# Mutating a minibinder against a Planctomycetota FHA domain-containing protein

The target is an FHA domain-containing protein from Planctomycetota.

Target sequence: MPSLTIITGSQAGTTFELASRTLSVGRDPARDMQIIDPRVSRKHAVVRLVDNRHAITPTKAKNGVLVNGREIEGEVVLSDGDEITLGQTVLRFRLETDGDATNAVHHRKVADTRARDANTLR

Starting binder sequence: SREENKKMLEAFKAFFKEYPEVEQFLKEYLQVLKEEFKAGELSDEEMYAYLLSLKKLLEKWKKENQ

Modelled complex:
Amino acid sequence: MPSLTIITGSQAGTTFELASRTLSVGRDPARDMQIIDPRVSRKHAVVRLVDNRHAITPTKAKNGVLVNGREIEGEVVLSDGDEITLGQTVLRFRLETDGDATNAVHHRKVADTRARDANTLR
Amino acid sequence: SREENKKMLEAFKAFFKEYPEVEQFLKEYLQVLKEEFKAGELSDEEMYAYLLSLKKLLEKWKKENQ
């Protein structure tokens, strides 16, 4: 299952599994993917499935959306390993969880890191 | 409610004093929320939702750092 994982700050380790439906991204708690970051707009971006590949599009992103360090203006299809920067928060896109299927144990991988993919995510 | 919001804000202030190693950017995040609320950009209910989400994040942080 494709995913976006926050890799910076206090939310580090938070993983959002990407579905076929469009997911909203932003600072607002009502977003599917809430990013707790003072530089992120309330409604910042959307992630949608386009031709069986996930893509990100800025909506009202005051401070922009960066993919691999470059600001995007329209819809960009994500590749495995891409880094997305929203404000000061960095997320990593993965087509598969490192060494583990994303649906296998979806309540883990946070504080406890039971299966401890320690050699992959921090 | 506005009273619940005030109580959470006071609790955050105490939390940041007790745990100074908490990231400065979470303190900045709270400041942004306060400024938006003062400007009339957030209703009492919207502010409550933001503060509740921050409270949950800080509770998680505390558990992970003990």

All structures and changes in binding described here are computer predictions, not laboratory measurements.

## Round 1: Ser1Glu and Glu35Asp

The binder's Ser1 lies at the start of the chain and Glu35 in helix 2, and neither has a lasting contact with the target. The predicted effect of mutating both is positive. The new residues also stay clear of the target, so contacts do not explain the gain, and neither mutation can be credited alone. This design becomes the template, the best so far, on which further mutations are made.

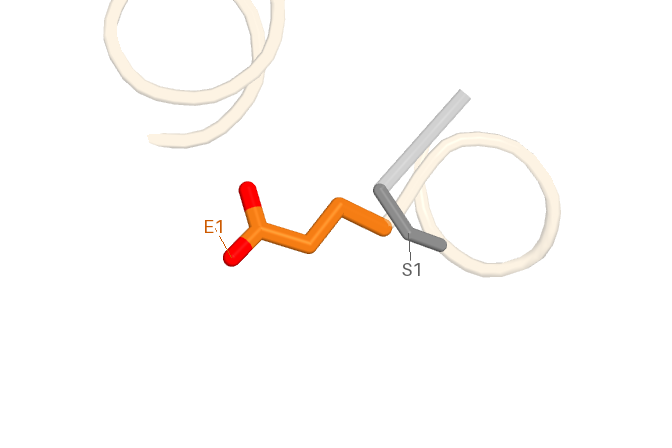
Ser1Glu, with no target residue near enough to draw; close-ups show the old side chain in gray, the new one in orange and target residues in blue. In every panel, a dashed line is a polar contact in that particular model; the text goes by what most predictions agree on, which may be fewer bonds.

## Round 2: Phe25Leu and Ser53Val

The binder's Phe25, in helix 2, rests against the target's Ile36, Asp37 and Pro38, while Ser53, in helix 3, hydrogen bonds to the target's Gln34. Together the mutations have a strongly negative predicted effect. Leu25 makes no steady contact, and Val53, lacking a hydroxyl, trades the hydrogen bond for contact with the target's Pro29. Either loss could be responsible. The template is kept.

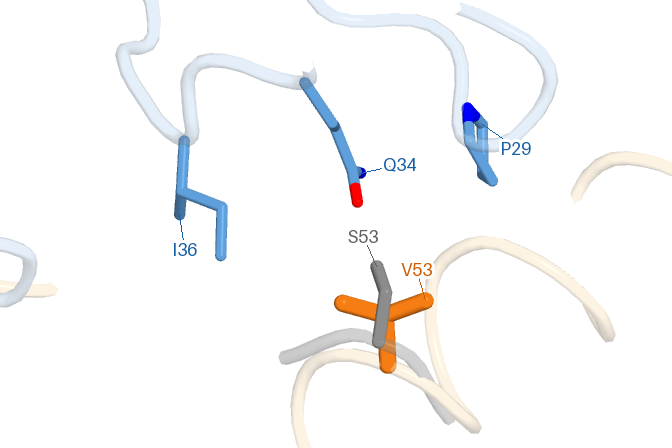
Ser53Val with the target's Pro29, Gln34 and Ile36.

## Round 3: Glu28Pro

Glu28, in the binder's helix 2, touches the target's Pro38 and forms a salt bridge with its Arg39. The predicted effect is strongly negative, and proline is not adopted. Pro28 still meets Pro38 but cannot make the salt bridge. The binder's Phe25 also loses Pro38, and its Trp61 loses the target's Ser10, suggesting that the interface shifts beyond the mutated site.

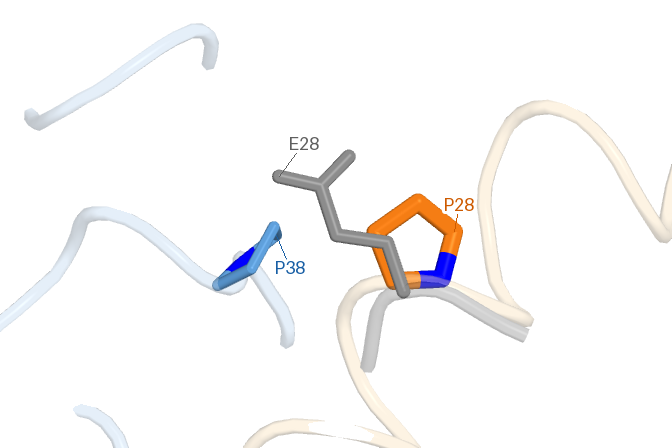
Glu28Pro with the target's Pro38, the old binder superimposed on the new pose.

## Round 4: Tyr29Val

The binder's Tyr29, in helix 2, lies against the target's Arg27, Ile36, Asp37 and Pro38. With valine, the predicted effect is large and negative. Val29 keeps the other partners but loses Arg27, and the binder's Glu28 loses its salt bridge to Arg39. Valine is probably too short to span the surface that the ring covers.

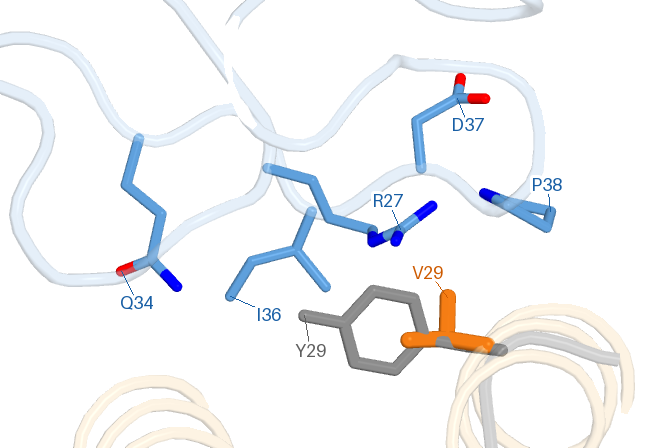
Tyr29Val with the target's Arg27, Gln34, Ile36, Asp37 and Pro38.

## Round 5: Tyr29Ile

The template still has Tyr29, reaching from the target's Arg27 across to Ile36, Asp37 and Pro38. Isoleucine here has a strongly negative predicted effect. It touches Arg27 and Pro38 but misses Ile36 and Asp37. Being hydrophobic seems insufficient, as a branched side chain cannot offer the broad, flat face of a ring.

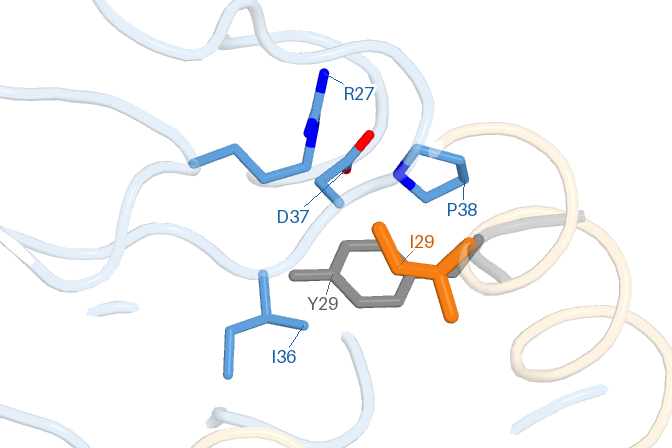
Tyr29Ile with the target's Arg27, Ile36, Asp37 and Pro38, the old binder superimposed on the new pose.

## Round 6: Tyr29Phe

This mutation removes only the hydroxyl from the binder ring that covers the target's Arg27 and Ile36 to Pro38. The predicted effect is negative, though milder than with valine or isoleucine. Phe29 keeps the same partners, but the binder's Glu36 loses a contact with the target's Arg42, and its Glu41 loses a salt bridge to that arginine. The ring probably does much of the work, with the hydroxyl perhaps helping to position the binder.

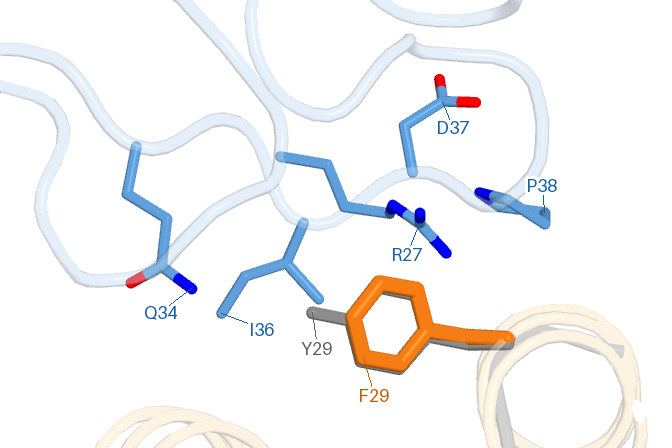
Tyr29Phe with the target's Arg27, Gln34, Ile36, Asp37 and Pro38.

## Round 7: Leu42Met and Tyr50Leu

The binder's Leu42, in a loop, only grazes the target's Arg42. Its Tyr50, in helix 3, sits against the target's Arg27, Asp28 and Pro29. For the pair, the predicted effect is strongly negative, so both are dropped. Met42 and Leu50 keep the same partners, leaving no obvious explanation. Leucine may cover the patch less well than tyrosine, but this round cannot separate the mutations.

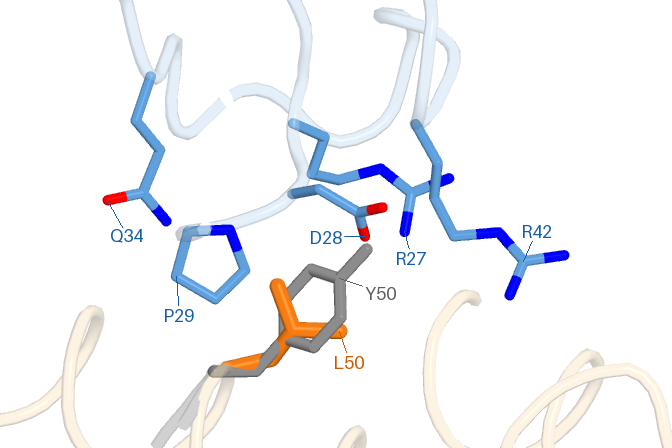
Tyr50Leu with the target's Arg27, Asp28, Pro29, Gln34 and Arg42.

## Round 8: Tyr29Trp

A larger aromatic side chain replaces the binder's Tyr29 against the target's Arg27, Ile36, Asp37 and Pro38. The result is a large negative predicted effect. The binder can no longer be placed reliably, so new contacts cannot be read. Tryptophan may be too bulky for a space that suits tyrosine.

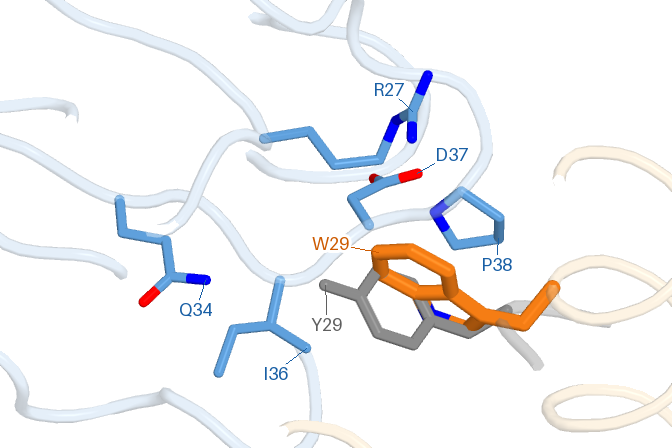
Tyr29Trp with the target's Arg27, Gln34, Ile36, Asp37 and Pro38.

## Round 9: Phe25Glu

An acidic side chain replaces the binder's Phe25, which leans on the target's Ile36, Asp37 and Pro38. The predicted effect is positive, and this design becomes the template. Glu25 contacts a different loop, at the target's Gly9 and Ser10, and hydrogen bonds to both the backbone and the side chain of Ser10. A carboxylate is a good acceptor for backbone NH and hydroxyl groups, and these bonds probably outweigh the lost ring contacts. Leucine, tried here in round 2, cannot make them.

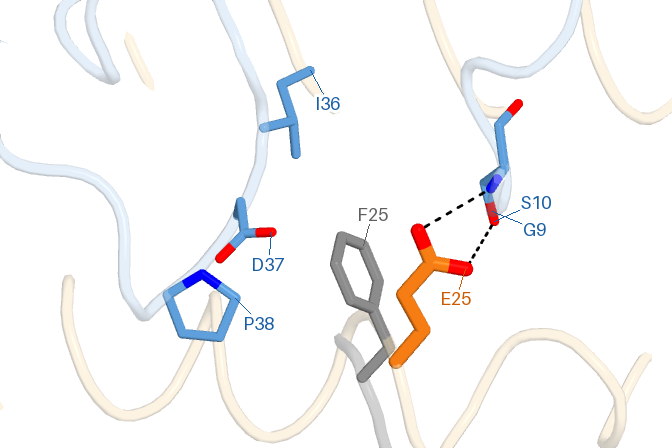
Phe25Glu with the target's Gly9, Ser10, Ile36, Asp37 and Pro38.

## Round 10: Lys7Arg

Lys7, in the binder's helix 1, has no persistent contact with the target. The predicted effect of arginine is essentially neutral, and the template stays as it is. Arg7 makes no steady contact either, as might be expected when one positive charge replaces another away from the interface.

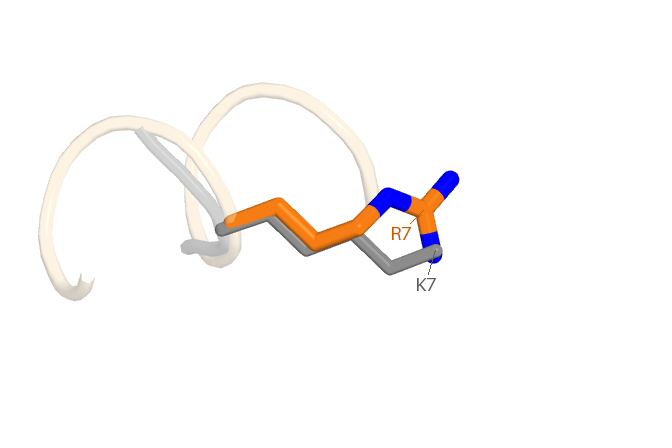
Lys7Arg, with no target residue near enough to draw.

## Round 11: Tyr50Val

The binder's Tyr50, which covers the target's Arg27, Asp28 and Pro29, is now mutated alone. Valine has a strongly negative predicted effect, and no dependable binding arrangement emerges. Aromatic rings stack well against arginine and proline, which a small branched side chain cannot imitate. That reading also fits the leucine variant in round 7.

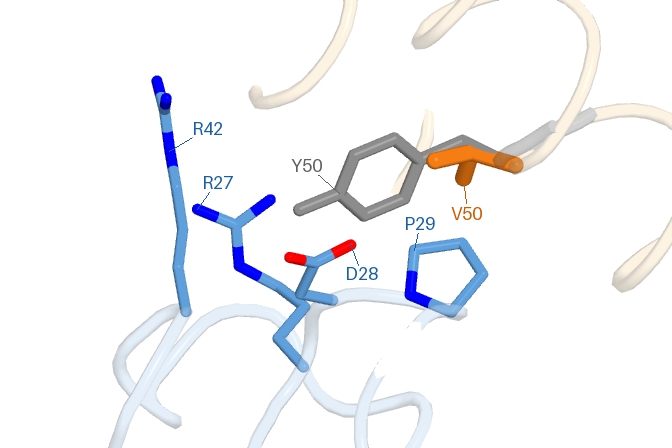
Tyr50Val with the target's Arg27, Asp28, Pro29 and Arg42, the variant superimposed on the template's pose.

## Round 12: Glu28Pro

The mutation from round 3 returns in a template carrying Glu25. Here the binder's Glu28 touches the target's Pro38 but has no salt bridge to Arg39. The predicted effect is positive, and Pro28 joins the template.

Pro28 keeps the contact with Pro38, so contacts alone do not explain the gain. The reversal from round 3 may arise because there is now no salt bridge to lose, and no Phe25 to dislodge. A mutation's effect can depend on its neighbours.

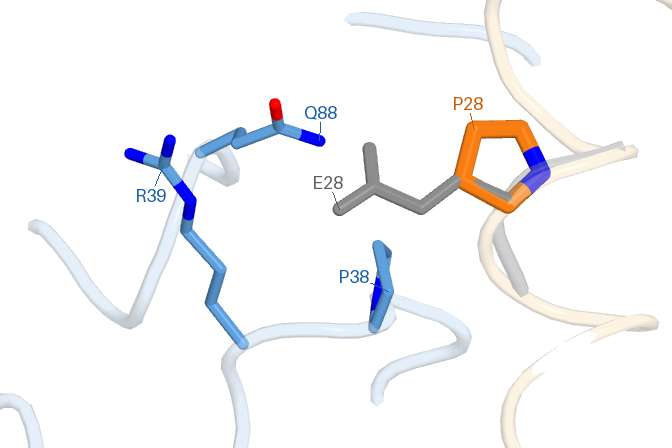
Glu28Pro with the target's Pro38, Arg39 and Gln88.

## Round 13: Leu26Glu and Ser53Lys

The binder's Leu26, in helix 2, brushes the target's Ser10 and Ile36, and Ser53 hydrogen bonds to the target's Gln34. Making both charged has a large negative predicted effect, leaving the binder's position uncertain. Lysine may be too long for the space beside Gln34, or glutamate may disturb a hydrophobic site. Neither is tested alone, and neither is kept.

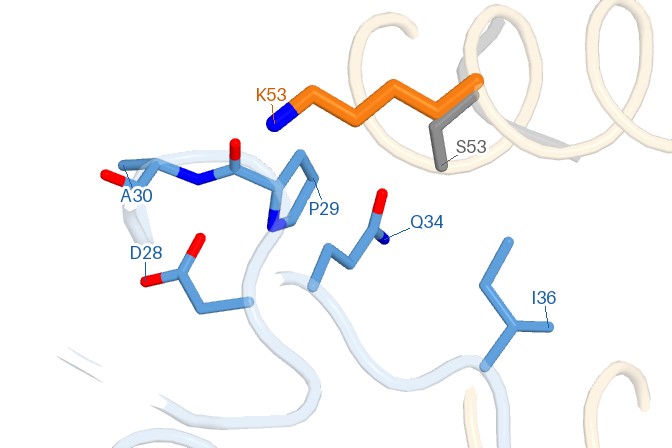
Ser53Lys with the target's Asp28, Pro29, Ala30, Gln34 and Ile36, the variant superimposed on the template's pose.

## Round 14: Tyr29Lys

Lysine takes the place of the binder's Tyr29, still in contact with the target's Arg27, Ile36, Asp37 and Pro38. Its predicted effect is strongly negative, and the modelled complex is too uncertain to interpret. The likely costs are the missing ring and a positive charge brought close to Arg27.

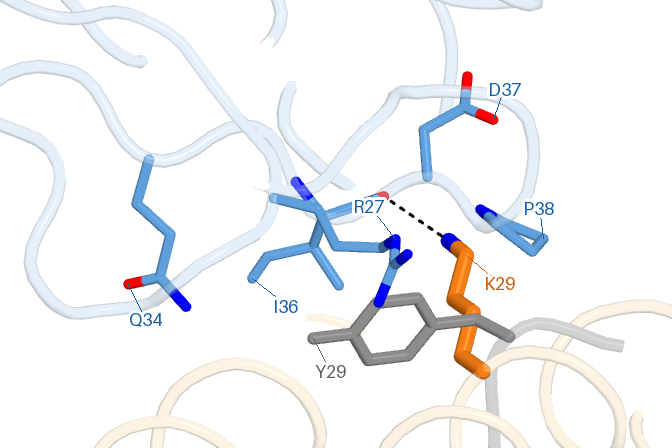
Tyr29Lys with the target's Arg27, Gln34, Ile36, Asp37 and Pro38.

## Round 15: Tyr29Glu

The opposite charge now replaces the binder's Tyr29 on the same patch, the target's Arg27 and Ile36 to Pro38. The predicted effect is again large and negative, with no trustworthy placement of the binder. Glutamate could pair with Arg27, but it lacks the ring's surface and may be repelled by Asp37.

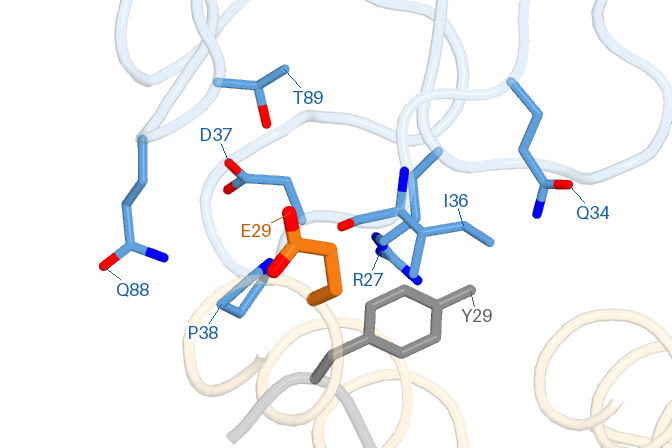
Tyr29Glu with the target's Arg27, Gln34, Ile36, Asp37, Pro38, Gln88 and Thr89, the variant superimposed on the template's pose.

## Round 16: Glu36Leu

The binder's Glu36, in helix 2, forms salt bridges with the target's Arg27 and Arg42. Leucine brings a strongly negative predicted effect, and the binder finds no well-defined position. An uncharged side chain cannot pair with these arginines, so the carboxylate probably serves as an anchor.

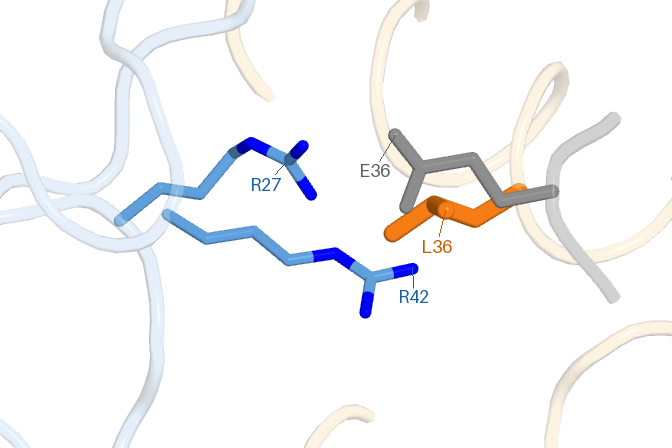
Glu36Leu with the target's Arg27 and Arg42, the variant superimposed on the template's pose.

## Round 17: Tyr29Glu and Leu57Asn

The binder's Tyr29 covers the target's Arg27 and Ile36 to Pro38, while Leu57, in helix 3, touches the target's Ser10, Gln11 and Ile36. In combination, the predicted effect is strongly negative, and the template is unchanged.

Glu29 makes a salt bridge with Arg27 but loses Asp37. Asn57 hydrogen bonds to Ser10 and keeps Ile36 but loses Gln11, and the binder's Lys60 gains a hydrogen bond to the target's Thr14. New polar bonds apparently do not make up for the lost nonpolar surface. Tyr29Glu is strongly unfavorable alone, so the role of Asn57 remains unclear.

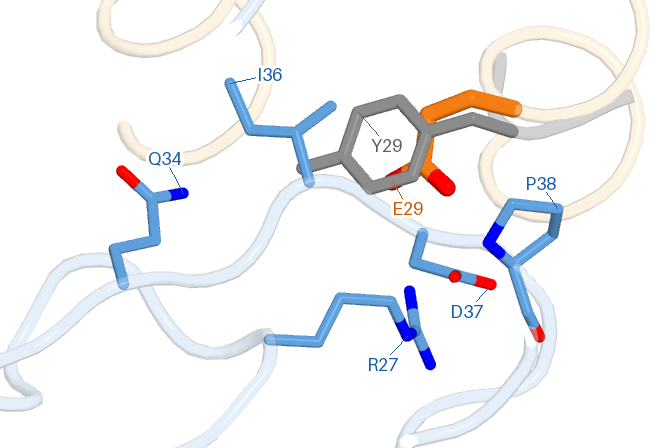
Tyr29Glu with the target's Arg27, Gln34, Ile36, Asp37 and Pro38.

## Round 18: Glu25Lys

This mutation reverses the charge of the binder's Glu25, which touches the target's Gly9 and hydrogen bonds to Ser10. The predicted effect is strongly negative. Lys25 only skims Ser10, the binder's Pro28 loses the target's Pro38, and its Trp61 loses Ser10. Lysine's side chain cannot accept hydrogen bonds, which supports the idea that this loop suits a carboxylate.

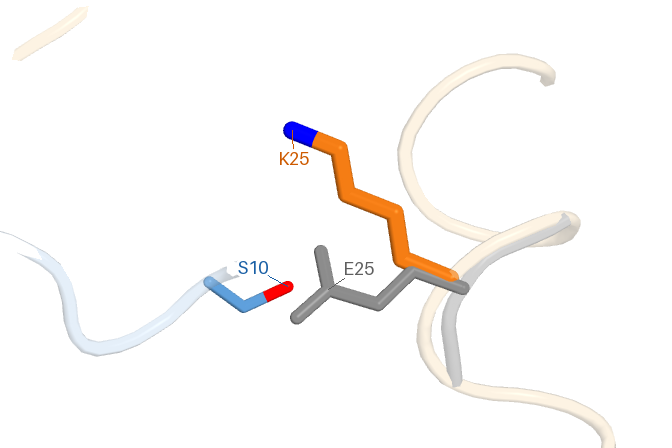
Glu25Lys with the target's Ser10, the old binder superimposed on the new pose.

## The resulting design

The best design overall is the template from round 12, carrying Ser1Glu, Phe25Glu, Glu28Pro and Glu35Asp. Relative to the starting binder, the predicted effect is strongly positive, and the interface is modelled with confidence.

Final binder sequence: EREENKKMLEAFKAFFKEYPEVEQELKPYLQVLKDEFKAGELSDEEMYAYLLSLKKLLEKWKKENQ

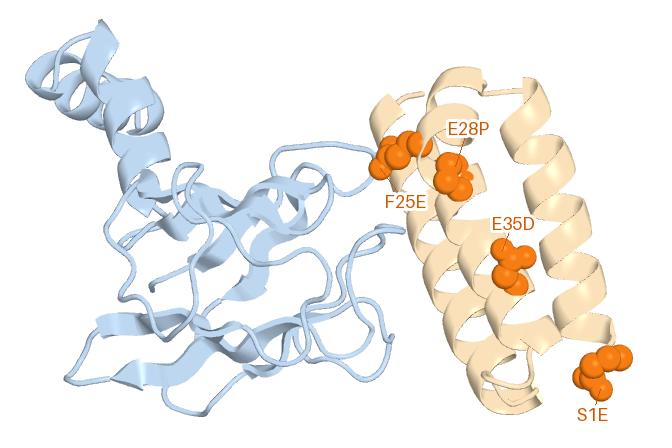
The whole final complex, with the target in pale blue, the binder in pale orange and the side chains that differ from the start as orange spheres.

## What this target wants from a binder

The predictions favor a binder whose helices 2 and 3 cover the target's loops with tyrosine rings and acidic side chains. Binder position 29 wants tyrosine against the target's Arg27, Ile36, Asp37 and Pro38. Phenylalanine is a poorer substitute, and the smaller, larger and charged alternatives fare far worse. Position 50 favors tyrosine over the target's Arg27, Asp28 and Pro29.

Glutamate is favored at binder position 25, hydrogen bonding to the target's Ser10, and at position 36, pairing with the target's Arg27 and Arg42. Proline at position 28, beside the target's Pro38, is favored with Glu25 but not with Phe25.

The binder's Ser53, bonded to the target's Gln34, and Leu57, against Ser10, Gln11 and Ile36, are sensible to keep, though neither is mutated alone. Binder residues Val32, Glu41 and Trp61 also make contacts but are untested.

The predictions argue against giving up either tyrosine, even for a new salt bridge at position 29. They also argue against lysine at position 25 and against replacing the acid at position 36 with leucine.